# Fitting a nanobody to a bacterial Hpt domain

How does a small protein grip a surface where greasy side chains, charges and exposed backbone lie side by side? That was the problem posed by this bacterial Hpt domain protein. Its site spanned helices and a neighboring strand, so a nanobody had to cover nonpolar patches without leaving polar groups buried and unpaired.

Target sequence: MSEAVVEQIDSSLAELMDRFFSNFAKDLVKMQVVLETRDYENLSRLGHTVKGTGYGYGFRGLGDLGSKLEKAAKDADQKSCQQLINKIEWYLANVHVEFVNE

Starting nanobody: EVQLVESGGGLVQAGGSLRLSCVASGIDLSKFRVAWYRQPPGNERDWVATIVDGVEVYADSVKGRFTVSRDNAKNTLYLQMNSLEPEDTATYYCWDGLHSIWGQGTLVTVSS

The two are predicted to dock like this:
């Protein structure tokens, strides 16, 4: 059962959402390429960036996934990295934003 | 106000093709994450495909058969559906990820 993920995001960030999702999509493409070349150092760096950006904007689910990817990449755990990238891809495609004041 | 209007649905035989359109007004589709979802009869809405700044993401069930695209000059999102199967029968909706707005849907029926 695939359930929608709803994140509550500060309405003051609404003007930044198109840039946020554009950068997110670009990072996702890089993650898959980097994993395929077994470049775990850069994959860990991408995980770290996604963690920081996710938490910084209030996308808590994305921050959690980025943190896990960073750790799995530091361990060179290919299977876990692939599973996490697949979850991040689904998150990008399906996350629903609910804007809140404050 | 923001509106999304889907069209292009219809009855098609298995193995056939259809192209769906979603015309937007009140927003600029080139700037936002937009997607296609579908709701099979008696089931929940399922994600089909998303496009974000030229990056296309597809559900596994449609990879290689469906193509999402966007015509920014016409402010229109497209879904090209090839090699249709009876399991693709559903009402297809476009979705604006910023405003969480859905169109009214367009029905696709694939007969065996």
């Amino acid at each position: 059962m695939s359930e929608a993920v709803v994140e509550q995001i500060d309405s003051s960030l609404a003007e930044l959402m198109d840039r946020f999702f554009s950068n997110f999509a670009k990072d996702l493409v890089k993650m898959q390429v980097v994993l395929e070349t077994r470049d775990y150092e850069n994959l860990s760096r991408l995980g770290h960036t996604v963690k920081g950006t996710g938490y910084g904007y209030g996308f808590r689910g994305l921050g959690d996934l980025g943190s896990k990817l960073e750790k799995a990449a530091k361990d060179a755990d290919q299977k876990s990295c692939q599973q996490l990238i697949n979850k991040i891809e689904w998150y990008l495609a399906n996350v629903h934003v609910e804007f809140v004041n404050e | 106000e923001v509106q999304l209007v889907e069209s292009g649905g219809g009855l098609v035989q298995a193995g056939g093709s259809l192209r769906l359109s979603c015309v937007a007004s009140g927003i600029d589709l080139s700037k936002f994450r937009v997607a296609w979802y579908r709701q099979p009869p008696g089931n929940e809405r399922d994600w089909v495909a998303t496009i974000v700044d030229g990056v296309e993401v597809y559900a596994d069930s449609v990879k290689g058969r469906f193509t999402v695209s966007r015509d920014n000059a016409k402010n229109t999102l497209y879904l090209q559906m090839n090699s249709l199967e009876p399991e693709d029968t559903a009402t297809y909706y476009c979705w604006d990820g910023l405003h969480s707005i859905w169109g009214q849907g367009t029905l696709v029926t694939v007969s065996s």

Every structure here was modeled, so read each effect on binding as a prediction rather than a measurement. Residues are numbered sequentially along each chain, without antibody conventions. Substitutions always refer to the nanobody, and each round was compared with the working design, the best one so far.

## 1. Arg33Tyr and Asp53Trp

Arg33Tyr with Asp53Trp was computed to be strongly unfavorable. In CDR1, Arg33 had lain against target Phe21, Leu92 and Val95, hydrogen-bonding to the backbone of the latter two. In CDR2, Asp53 had bonded to target Ser22 and formed a salt bridge with Lys26. The variant had no reliable pose, perhaps because aromatic rings could not reproduce those polar links.

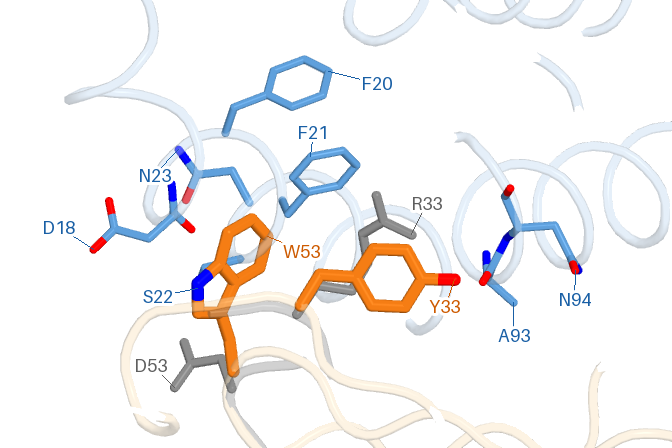
Arg33Tyr and Asp53Trp overlaid on the earlier pose near target Asp18, Phe21 and Ser22, with old side chains gray, new ones orange and target residues blue. Dashes in these pictures mark polar contacts in a single prediction; the text counts only contacts that most of the models share.

## 2. Thr50Leu

Thr50Leu, alone in CDR2, was computed to be highly unfavorable and left the binding geometry uncertain. Threonine had touched target Ala93 and hydrogen-bonded to its backbone. Leucine is bulkier and lacks a hydroxyl, so either crowding or the missing bond could have been responsible.

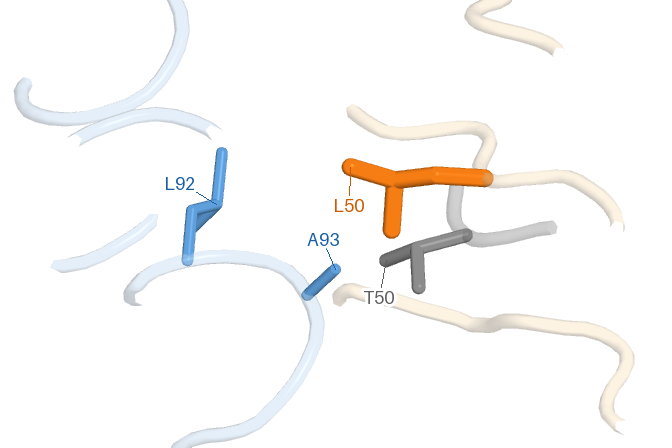
Thr50Leu beside target Leu92 and Ala93.

## 3. Arg33Leu and Val55Ile

For Arg33Leu plus Val55Ile, the computed effect was sharply unfavorable, with no dependable placement. Leucine offered hydrocarbon for target Phe21 but nothing to replace arginine's backbone bonds. Val55, in CDR2, had covered target Ala25 and Val29, and isoleucine's effect there could not be separated.

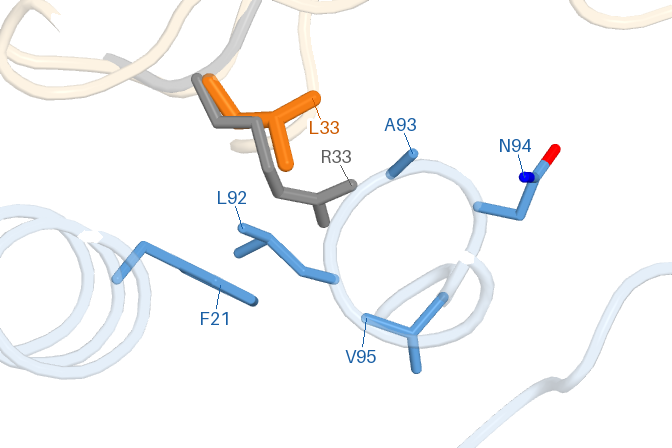
Arg33Leu overlaid on the earlier pose near target Phe21, Leu92 and Val95.

## 4. Arg33Val and Val52Ser

Together, Arg33Val and Val52Ser were computed to be very unfavorable. Valine lacked arginine's reach, while serine put a small polar group where CDR2's Val52 had met target Phe21 and Ala25. No credible complex emerged, possibly because both changes uncovered the same target ring.

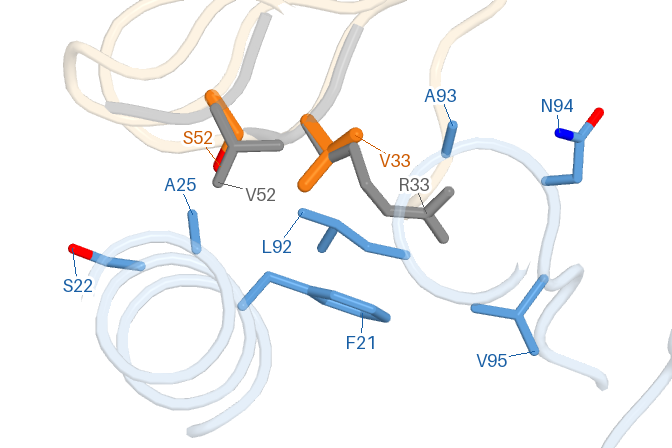
Arg33Val and Val52Ser overlaid on the earlier pose near target Phe21, Ala25 and Leu92.

## 5. Trp95Tyr

Trp95Tyr in CDR3 was computed to be heavily unfavorable all by itself. Tryptophan had rested against target His96, whereas the tyrosine variant could not be placed reliably. Aromaticity alone seemed insufficient, and the broader indole ring may have covered the histidine better or supported the loop.

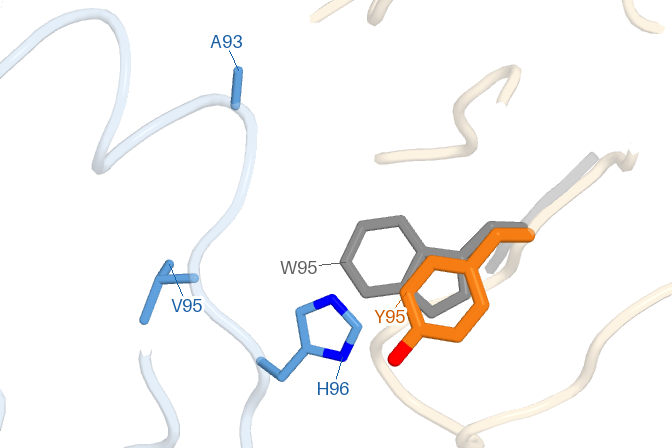
Trp95Tyr overlaid on the earlier pose near target Val95 and His96.

## 6. Lys31Glu and Gly97Asn

Combining Lys31Glu with Gly97Asn gave a strongly unfavorable prediction and an unresolved pose. Lys31, in CDR1, had only grazed target Asp18, but glutamate might have been repelled by it. Gly97, in CDR3, had no consistent target contact, so the old contacts explained little.

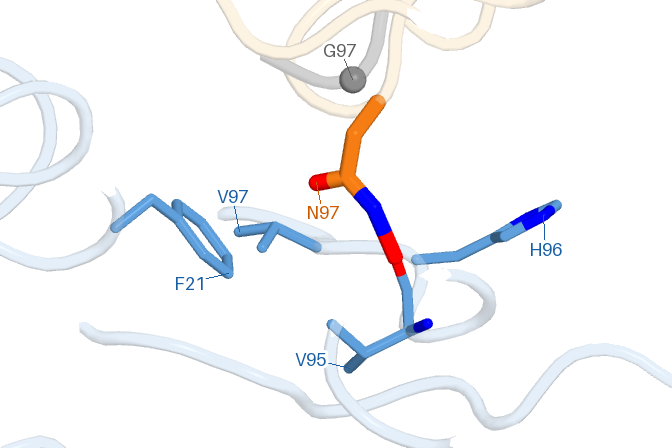
Gly97Asn near target Phe21, Val95, His96 and Val97.

## 7. Val57Thr and Ser100Asn

Val57Thr and Ser100Asn were jointly computed to be very unfavorable, leaving no trustworthy pose. Val57, in CDR2, had leaned on target Glu89 and Ala93, and threonine's hydroxyl may have been costly to bury there. Ser100, in CDR3, had merely brushed target Val97, and its share remained unknown.

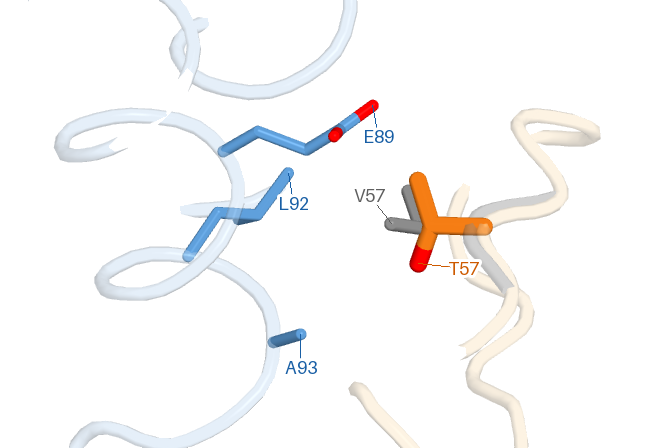
Val57Thr overlaid on the earlier pose near target Glu89, Leu92 and Ala93.

## 8. Lys31Arg and Arg33Trp

The pairing of Lys31Arg and Arg33Trp was computed to be deeply unfavorable, again without a convincing complex. Position 31 kept its positive charge near target Asp18. The likelier trouble was at 33, where a rigid indole could hardly copy arginine's bonds to the target backbone.

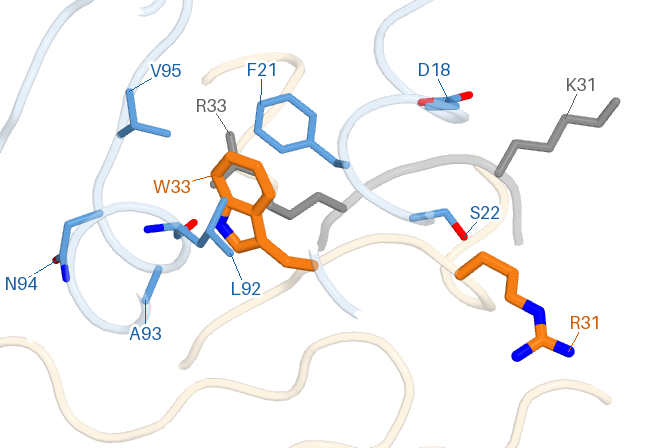
Arg33Trp and Lys31Arg near target Asp18, Phe21, Leu92 and Val95.

## 9. Thr50Trp and Val55Leu

With Thr50Trp and Val55Leu, the computed change was severely unfavorable and the placement unclear. Leucine kept position 55 nonpolar near target Ala25 and Val29. Tryptophan, however, put a large ring where threonine had bonded to target Ala93, making it the more plausible suspect.

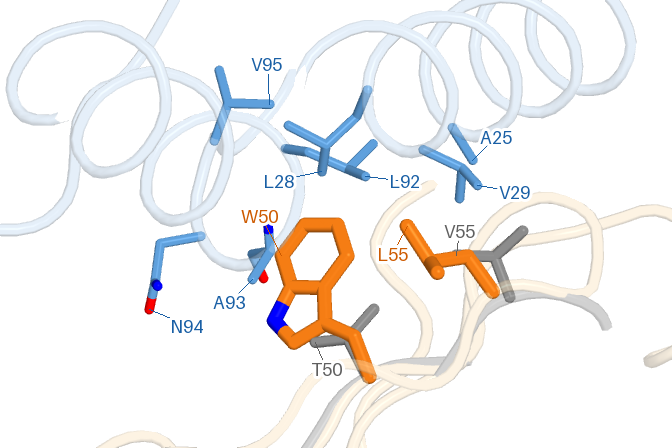
Val55Leu and Thr50Trp overlaid on the earlier pose near target Ala25, Val29 and Ala93.

## 10. Val52Met and Ser100Pro

Val52Met alongside Ser100Pro was computed to be strongly unfavorable. Methionine lengthened a compact side chain that had fitted against target Phe21 and Ala25, while proline constrained the CDR3 backbone near target Val97. Without a reliable pose, either remained a possible cause.

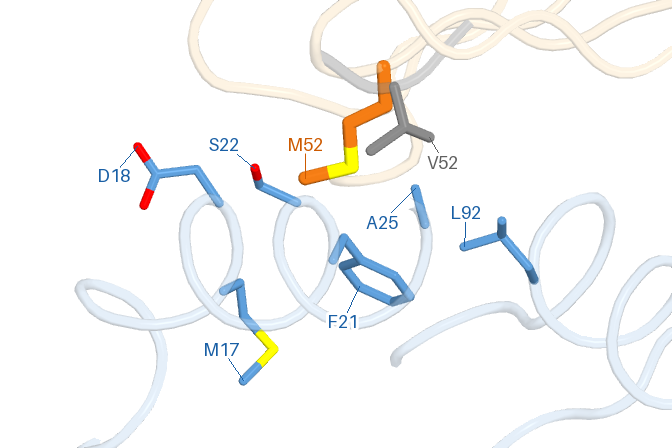
Val52Met overlaid on the earlier pose near target Phe21, Ala25 and Leu92.

## 11. Arg33Asn and Leu98Gly

The prediction for Arg33Asn with Leu98Gly was highly unfavorable, and no dependable arrangement appeared. Asparagine can donate hydrogen bonds but was probably too short to stand in for arginine. Glycine also removed the CDR3 side chain that had covered target Met17 and Phe99.

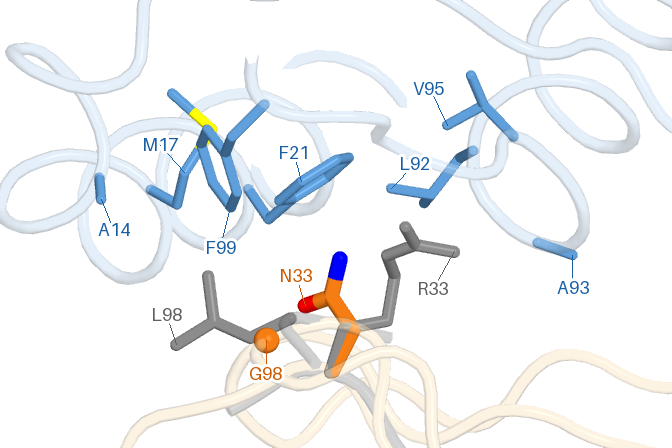
Arg33Asn and Leu98Gly overlaid on the earlier pose near target Met17, Phe21, Val95 and Phe99.

## 12. Thr50Ser and Val52Phe

Thr50Ser plus Val52Phe was computed to be very unfavorable, with the pose left in doubt. Serine kept a hydroxyl for target Ala93 but gave up threonine's methyl group. Phenylalanine may have crowded target Phe21 and Ala25, so the pair could not show whether a hydroxyl at 50 sufficed.

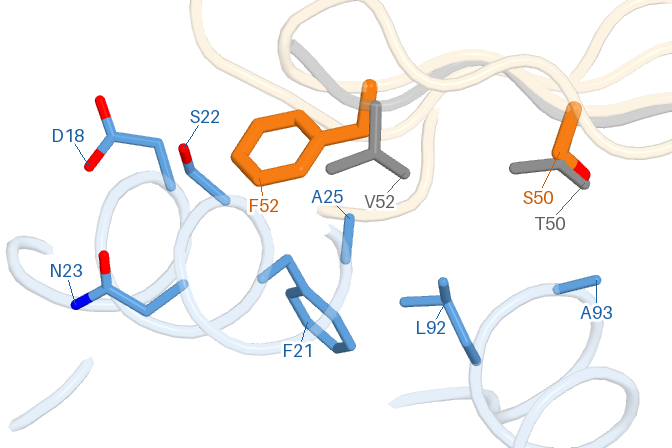
Val52Phe and Thr50Ser overlaid on the earlier pose near target Phe21, Ala25 and Ala93.

## 13. Lys31Asp and Arg33Lys

Lys31Asp and Arg33Lys came out as sharply unfavorable in the computation, lacking a credible pose. Aspartate put a like charge near target Asp18. Lysine preserved the charge at 33 but not the flat guanidinium group, which seemed suited to bridging the target backbone at Leu92 and Val95.

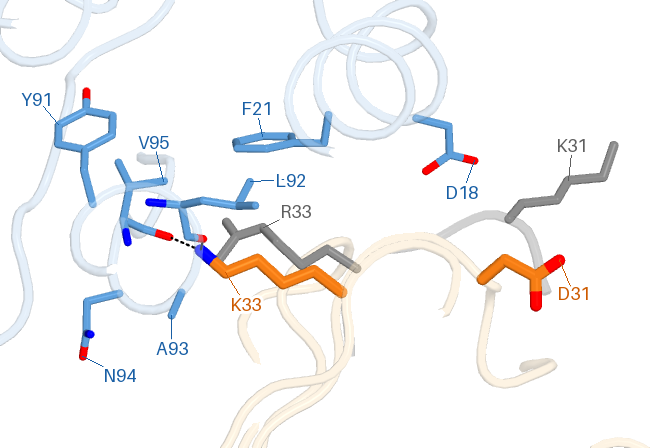
Arg33Lys and Lys31Asp near target Asp18, Leu92 and Val95.

## 14. Val52Leu and Gly97Met

Val52Leu with Gly97Met was computed to be heavily unfavorable and could not be positioned reliably. Leucine changed the shape presented to target Phe21 and Ala25, while methionine added bulk where glycine had made no lasting contact. Either might have disturbed the fit, and the working design was still the starting nanobody.

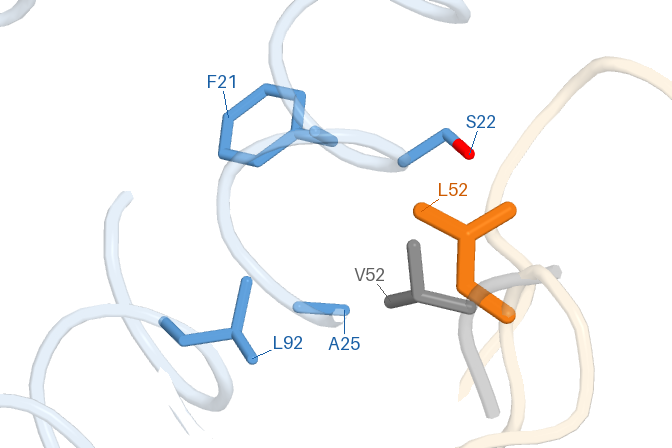
Val52Leu overlaid on the earlier pose near target Phe21 and Ala25.

## 15. Lys31Arg and Val55Leu

Lys31Arg together with Val55Leu was computed to be favorable, and both entered the working design. Where lysine had only grazed target Asp18, arginine formed a salt bridge, plausibly helped by its broader charged tip. Leu55 kept the contact with target Ala25, though not with Val29 in this model.

Neither substitution could claim the gain alone. Both had appeared in rounds 8 and 9, which suggested that the tryptophans at 33 and 50 had caused those losses.

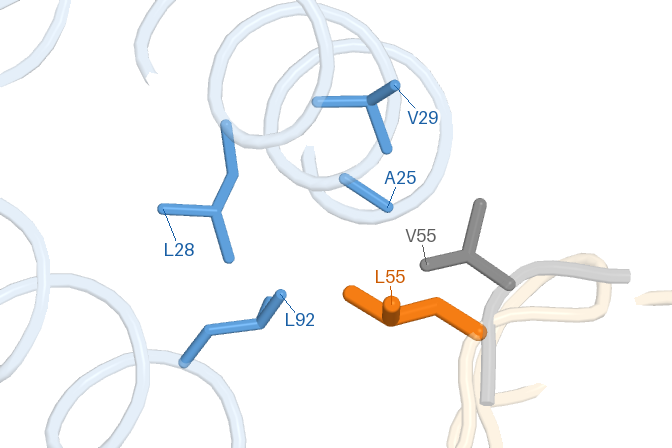
Val55Leu near target Ala25, Leu28, Val29 and Leu92.

## 16. Val57Ile

On its own, Val57Ile was computed to be favorable and was carried forward. Isoleucine kept valine's contacts with target Glu89 and Ala93 and also reached Leu92. Its extra carbon probably filled nonpolar space while preserving the branched shape, a reading consistent with the loss when polar threonine was tried in round 7.

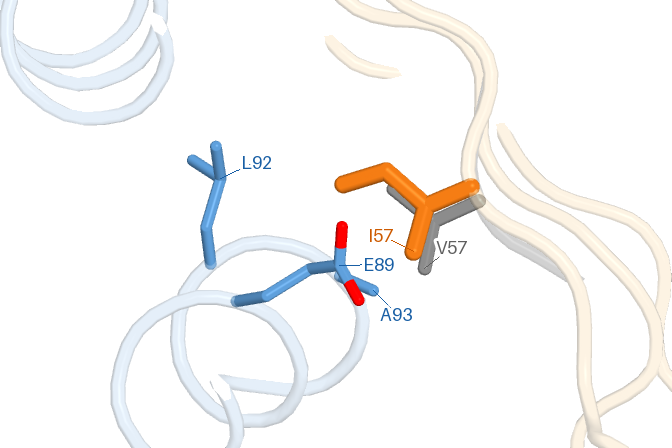
Val57Ile beside target Glu89, Leu92 and Ala93.

## 17. Phe32Arg and Thr50Met

Phe32Arg with Thr50Met was computed to be strongly unfavorable, and neither was kept. In CDR1, Arg32 retained phenylalanine's contact with target Asp18 and added a salt bridge, but Arg31 lost its own. Met50 still touched target Ala93 without bonding to its backbone.

Elsewhere, the nanobody's Asp53 regained a salt bridge with target Lys26, while its Arg33 lost packing against target Leu92 and its Tyr37 lost a hydrogen bond to target Asn94. The arginines apparently competed for one partner, and methionine may have loosened the surrounding fit.

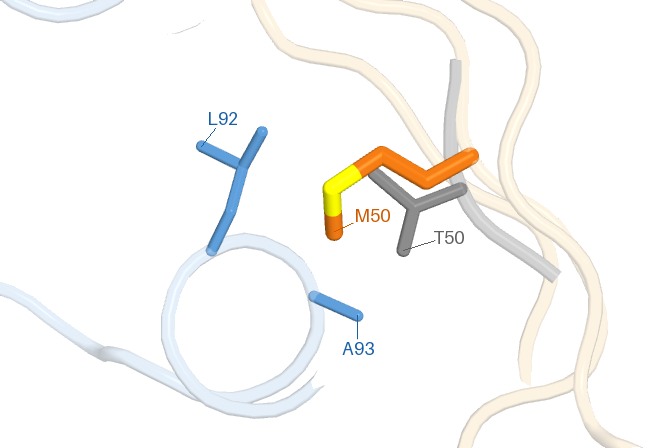
Thr50Met beside target Leu92 and Ala93.

## What this target wants from a binder

The best design overall came from round 16 and carried Lys31Arg, Val55Leu and Val57Ile. It was computed to be far more favorable than the start, with moderate confidence in its interface.

Final nanobody: EVQLVESGGGLVQAGGSLRLSCVASGIDLSRFRVAWYRQPPGNERDWVATIVDGLEIYADSVKGRFTVSRDNAKNTLYLQMNSLEPEDTATYYCWDGLHSIWGQGTLVTVSS

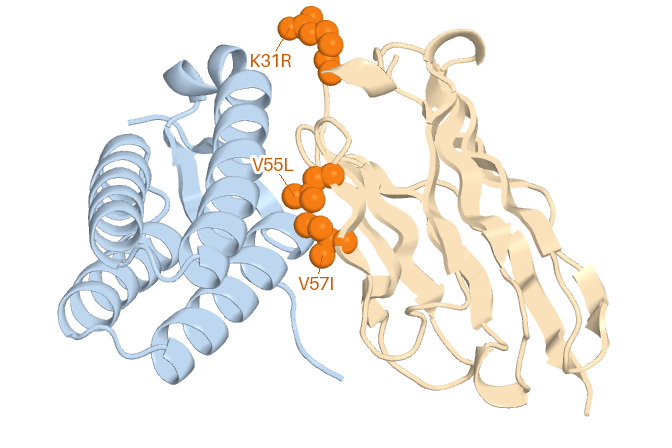
The final complex, with the target pale blue, the nanobody pale orange and side chains that differ from the start as orange spheres.

The predictions favored keeping the nanobody's links to the target backbone: Arg33 to Leu92 and Val95, and Thr50 to Ala93. Every variant replacing either did much worse, although only Thr50Leu was tested alone. They also favored arginine at 31 for target Asp18, and were consistent with keeping Asp53 for target Ser22 and Ser100, which in the final model bonded to the backbone of target Val97.

For nonpolar surfaces, the models preferred closely sized aliphatic side chains: Val52 against target Phe21, Ala25 and Leu92; Leu55 against target Ala25 and, in the final model, Val29; and Ile57 against target Glu89, Leu92 and Ala93. In CDR3, they favored Trp95 at target His96 and retained Leu98 at target Met17 and Phe99. The framework contributed too, with Tyr37 bonding to target Asn94 and His96, Trp47 meeting target Trp90, Ala93 and Asn94, and Trp102 meeting target His96.

The predictions argued against bulk at 50 and a smaller ring at 95. More tentatively, since the evidence came from paired substitutions, they discouraged acids at 31, another arginine at 32, reshaping 52, polarity at 57 and side chains at 97. What they favored was modest extension at the edges of an intact hydrogen-bonded core.